The target is a LysR family transcriptional regulator from Enterobacteriaceae, possibly just one domain of it. Its binding site is mostly helical, mixing hydrophobic side chains with polar and charged ones.

Target sequence: AQQNILALLHTFETAALHMSFTKAATTLSLTQGAVSQRMRSLESMLGFRLFIRMTRKLQLTDEGERLLSVLAFSLKRISDE

We start from this 89-residue minibinder: SMEELLKYFAEFANLSDEELKKYARLLAENFPDASEEEFLEFFREVKKIYEEGRRQGKSVEEIYKEVRDKYRDGIPYLIGILVSLALAQ

Every structure and outcome here is computed by comparing modelled interfaces, and none is measured.

Is a variant with histidine in place of the binder's Phe31 likely to gain or lose affinity?

Prediction: Likely to gain. In this loop, phenylalanine rests against target Ser69, Val70 and Phe73. Histidine keeps Val70 and hydrogen-bonds to Ser69, suggesting that a polar ring suits this spot. Elsewhere, binder Asp73 gains a salt bridge to target Arg66, while binder Tyr64 and Tyr77 lose hydrogen bonds. This variant becomes the working design.

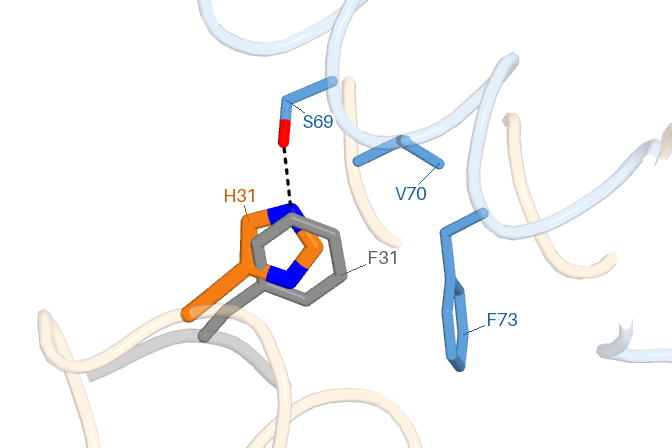
Histidine (orange) in place of Phe31 (gray), with target Ser69, Val70 and Phe73 (blue). These views use one predicted model apiece and draw its polar contacts as dashes; the text goes by what most predictions agree on, which may be fewer bonds.

True or false: phenylalanine in place of Met2 would outperform the working design?

Prediction: False, the two would tie. In the binder's first helix, methionine only grazes target Met45, whereas the ring reaches Ile5, Met45 and Leu46. Binder Ser1 and Glu4 lose their hydrogen bonds to the target, which may cancel the gain.

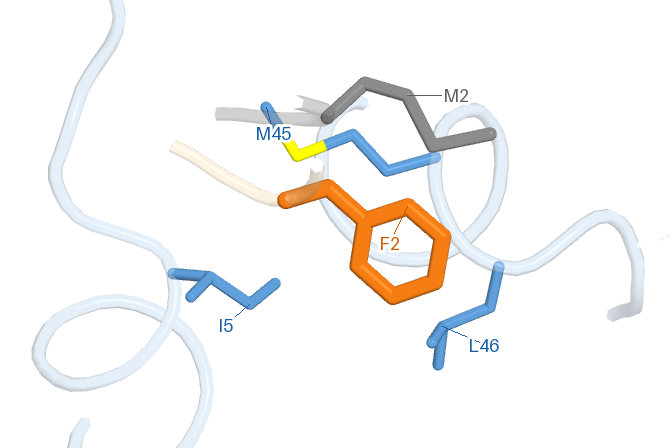
Phenylalanine in place of Met2, with target Ile5, Met45 and Leu46.

Does threonine in place of Tyr8 make a better or a worse binder?

Prediction: A worse binder. This first-helix tyrosine brushes target Ile5, but threonine finds no lasting contact, and binder Ala86 parts from target Leu6. The large ring may support the surrounding packing.

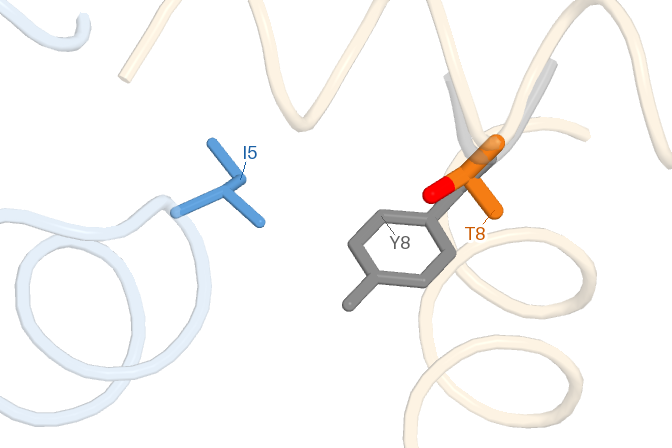
Threonine in place of Tyr8, with target Ile5.

Is tryptophan in place of the binder's Ser1 likely to raise or lower affinity?

Prediction: Likely to lower it. The terminal residue trades a backbone hydrogen bond with target Gln3 for contact with Met45. Despite new contacts elsewhere, binder Glu4 loses its hydrogen bond and Arg72 its salt bridge. Perhaps the bulky ring shifts how the binder sits.

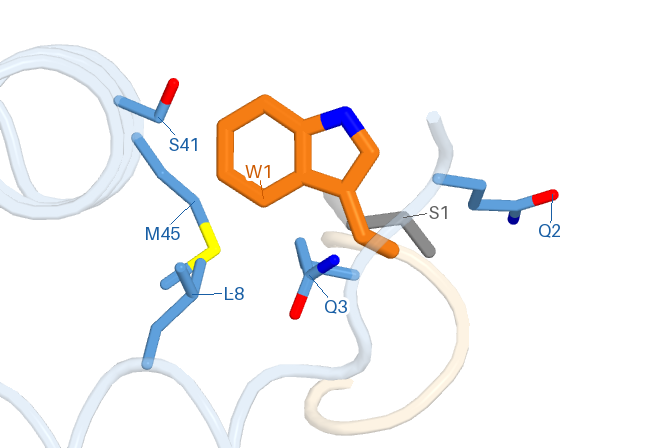
Tryptophan in place of Ser1, with target Gln2, Gln3, Leu8, Ser41 and Met45.

True or false: threonine in place of Ser84 would beat the working design?

Prediction: False, they would be about level. In the binder's fifth helix, serine skims target Ser79 and threonine skims Ser74. The edit preserves the hydroxyl, and the extra methyl appears to add little.

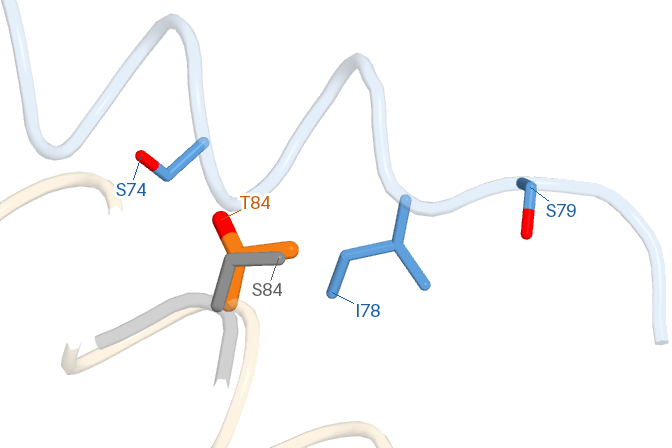
Threonine in place of Ser84, with target Ser74, Ile78 and Ser79.

Would you expect a better or a worse binder with valine in place of Ser84?

Prediction: A worse one. Valine replaces the faint touch on target Ser79 with firmer contact at Ser74, while binder Arg72 loses its salt bridge to target Glu63. Valine is shaped much like threonine, so the missing hydroxyl may be what matters.

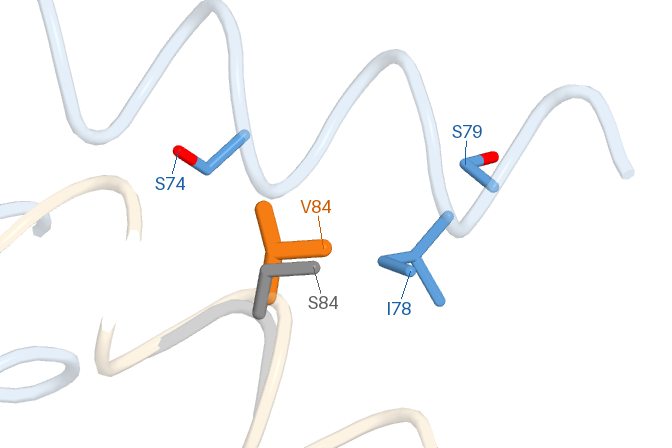
Valine in place of Ser84, with target Ser74, Ile78 and Ser79.

Should affinity rise or fall with arginine in place of the binder's Lys22?

Prediction: Likely neither; it probably holds. This second-helix lysine hardly reaches target Glu81, and arginine has no consistent partner. Swapping positive side chains at the fringe seems to matter little.

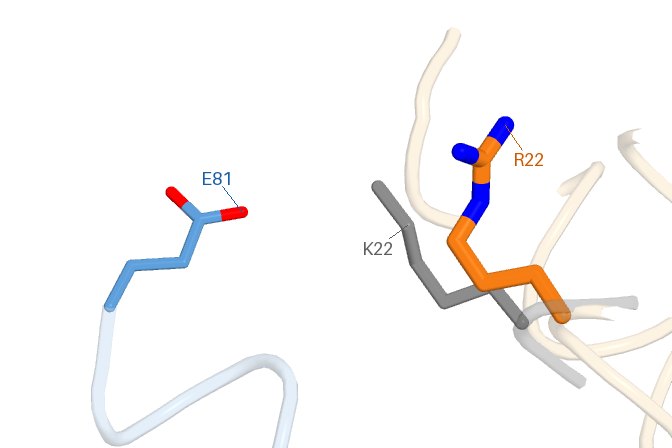
Arginine in place of Lys22, with target Glu81.

True or false: tyrosine in place of Arg68 would improve on the working design?

Prediction: False, it would do far worse. From the binder's fourth helix, arginine lies against target Leu46 and Gly47. A rigid ring may not fit where that flexible chain does, but the variant cannot be placed reliably on the target, so the cause is uncertain.

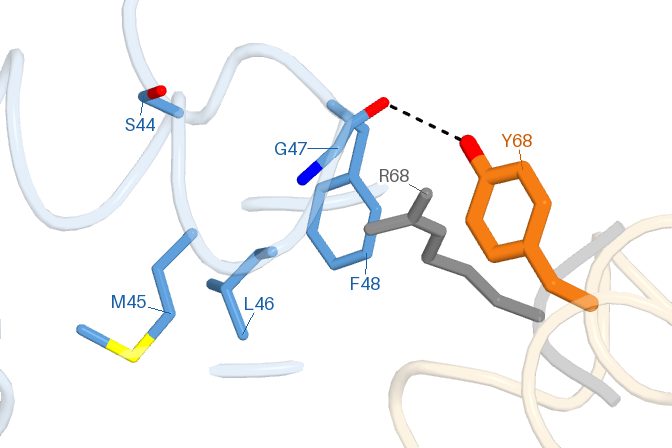
Tyrosine in place of Arg68, with target Ser44 through Phe48.

Is the binder better or worse with leucine in place of its Asn30?

Prediction: Worse. Both side chains meet target Phe73 from the second helix, so the contacts do not explain the loss. A hydrophobic edit beside an aromatic ring need not pay off.

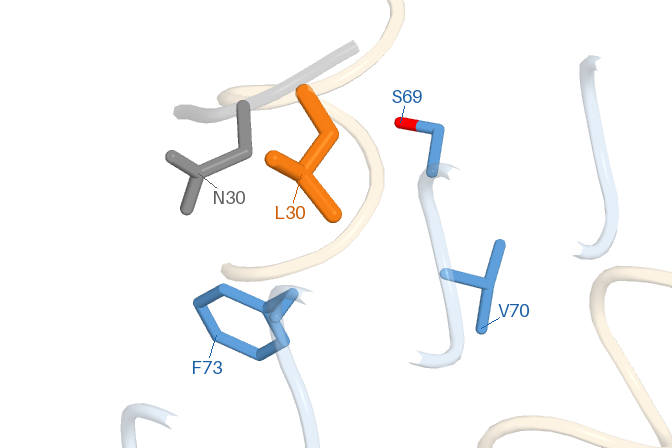
Leucine in place of Asn30, with target Ser69, Val70 and Phe73.

Will a variant with glutamine in place of the binder's Tyr77 gain or lose affinity?

Prediction: It is likely to lose. The fifth-helix tyrosine presses against target Arg66 and Val70, both of which glutamine merely grazes. The broad ring probably offers a packing surface that a flexible amide cannot.

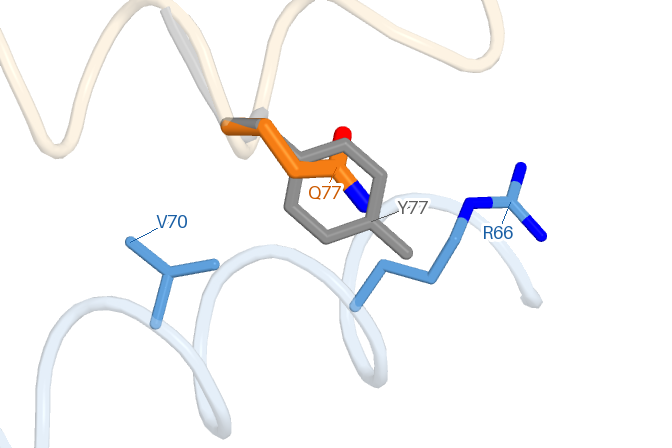
Glutamine in place of Tyr77, with target Arg66 and Val70.

True or false: aspartate in place of Ser1 would outdo the working design?

Prediction: False, it would be a draw. Contact with target Gln2 replaces the backbone hydrogen bond to Gln3, and binder Arg72 loses its salt bridge. Tryptophan sheds both interactions too, so its predicted penalty may owe more to bulk.

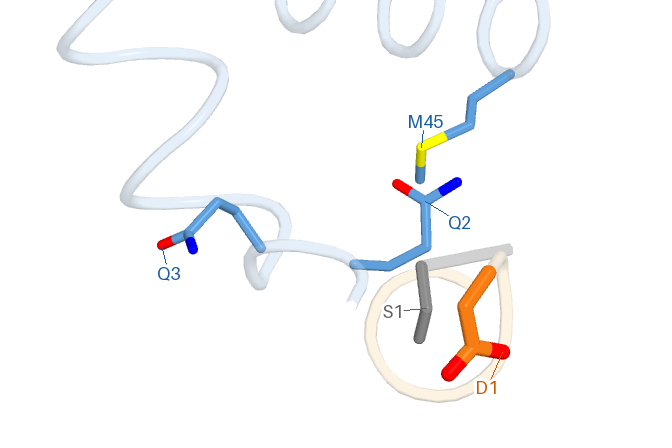
Aspartate in place of Ser1, with target Gln2, Gln3 and Met45.

Does alanine in place of Pro76 give a better or a worse binder?

Prediction: A worse binder. Proline, in the fifth helix, nestles among target Phe48, Arg66 and Leu67. Alanine keeps the latter two but misses Phe48, presumably because it lacks the reach of proline's ring.

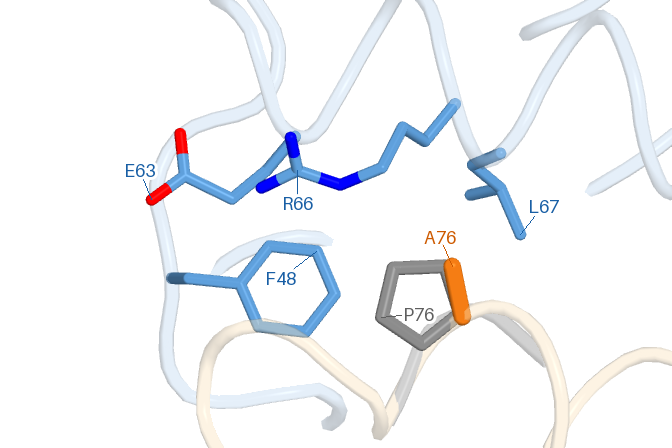
Alanine in place of Pro76, with target Phe48, Glu63, Arg66 and Leu67.

Is isoleucine in place of the binder's Leu26 likely to add or cost affinity?

Prediction: Likely to add it. Leucine leans on target Phe73, whereas isoleucine meets Arg77, Ile78 and Glu81. Binder Leu27 also reaches target Ile78, and binder His31 gains a hydrogen bond to target Ser74. Moving the side chain's branch seems to reseat the second helix. The edit joins His31 in the working design.

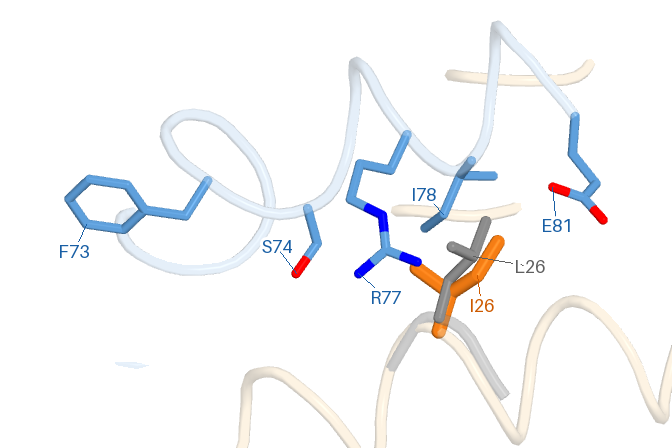
Isoleucine in place of Leu26, with target Phe73, Ser74, Arg77, Ile78 and Glu81.

True or false: phenylalanine in place of Leu5 would outperform the working design?

Prediction: True, it would. From the binder's first helix, leucine contacts target Met45, while phenylalanine spans Ile5, Met45 and Leu46, plausibly covering this hydrophobic patch more fully. Binder Tyr64 also gains a hydrogen bond to the backbone of target Leu46. Unlike the ring at position 2, this one spares the nearby hydrogen bonds. We carry it forward.

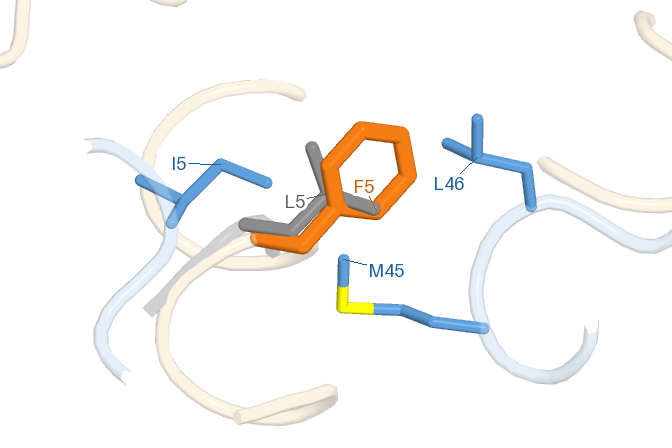
Phenylalanine in place of Leu5, with target Ile5, Met45 and Leu46.

Can you judge whether lysine in place of Gly80 makes the binder better or worse?

Prediction: Far worse. This fifth-helix glycine lightly touches target Val70, Leu75 and Ile78. Lysine lies against Val70, Phe73 and Leu75 and hydrogen-bonds to the target backbone. However, binder Ile26 loses target Arg77, binder Leu27 loses target Ile78, and binder His31 loses its bond to target Ser69. The long chain probably disrupts a close fit between helices.

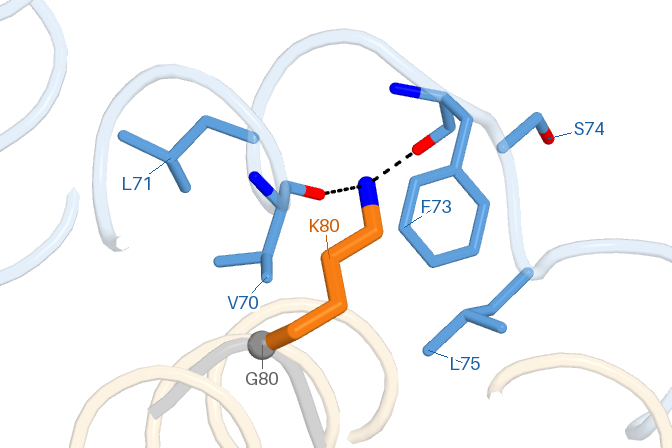
Lysine in place of Gly80, with target Val70, Leu71, Phe73, Ser74 and Leu75.

Is affinity likely to rise or fall with leucine in place of the binder's Ser84?

Prediction: Likely to fall sharply. Serine now sits against target Ile78, and leucine adds Ser74. Binder Tyr23 and Ile26 lose their hold on target Ile78, with Ile26 shifting to target Phe73. The larger side chain may crowd the second helix away.

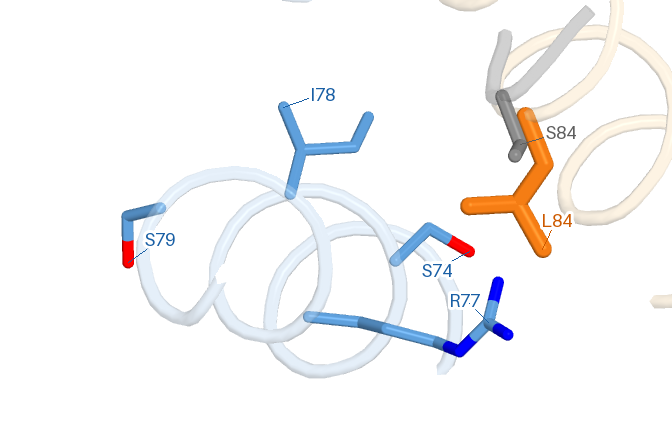
Leucine in place of Ser84, with target Ser74, Arg77, Ile78 and Ser79.

True or false: phenylalanine in place of Glu4 would surpass the working design?

Prediction: False, they would be comparable. In the binder's first helix, glutamate contacts target Asn4 and Ile5 and hydrogen-bonds to the Ile5 backbone. Phenylalanine retains only the packing against Ile5. Elsewhere, binder Glu3 reaches target Ala1 while other interactions drop away, so the contacts do not readily explain the tie.

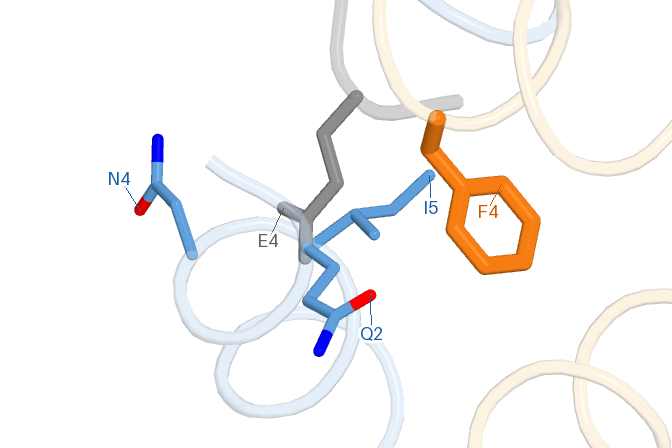
Phenylalanine in place of Glu4, with target Gln2, Asn4 and Ile5.

The best design overall combines Phe5, Ile26 and His31. Its interface is modelled with confidence, and it is predicted to bind far better than the starting design.

Final sequence: SMEEFLKYFAEFANLSDEELKKYARILAENHPDASEEEFLEFFREVKKIYEEGRRQGKSVEEIYKEVRDKYRDGIPYLIGILVSLALAQ

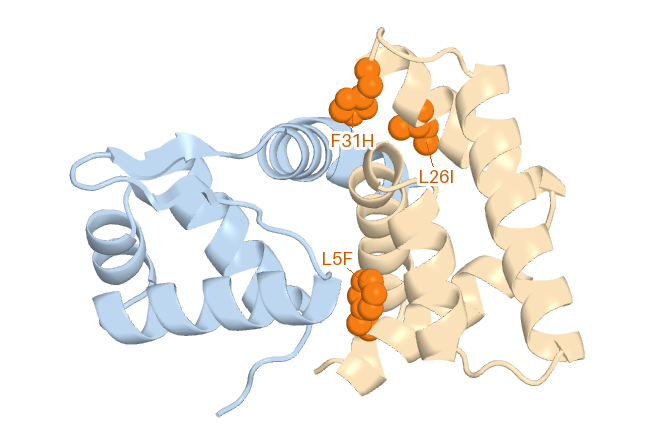
The final complex, with the target pale blue, the binder pale orange and the changed side chains as orange spheres.

What, then, does this target want? The predictions favor an aromatic ring at binder position 5 for target Ile5, Met45 and Leu46, isoleucine at 26 for target Arg77 and Ile78, and a hydrogen-bonding ring at 31 for target Ser69 and Ser74. They also favor keeping the binder's Tyr8, Asn30, Arg68, Pro76 and Tyr77. Its Ile79, Val83 and Leu87 cover target leucines, though no variant tests them.

Where the fifth helix runs close to the target, the predictions prefer glycine at 80 and a small hydroxyl-bearing residue at 84. They argue against bulk there or at position 1, and against any edit that buys local contacts by unseating the second helix.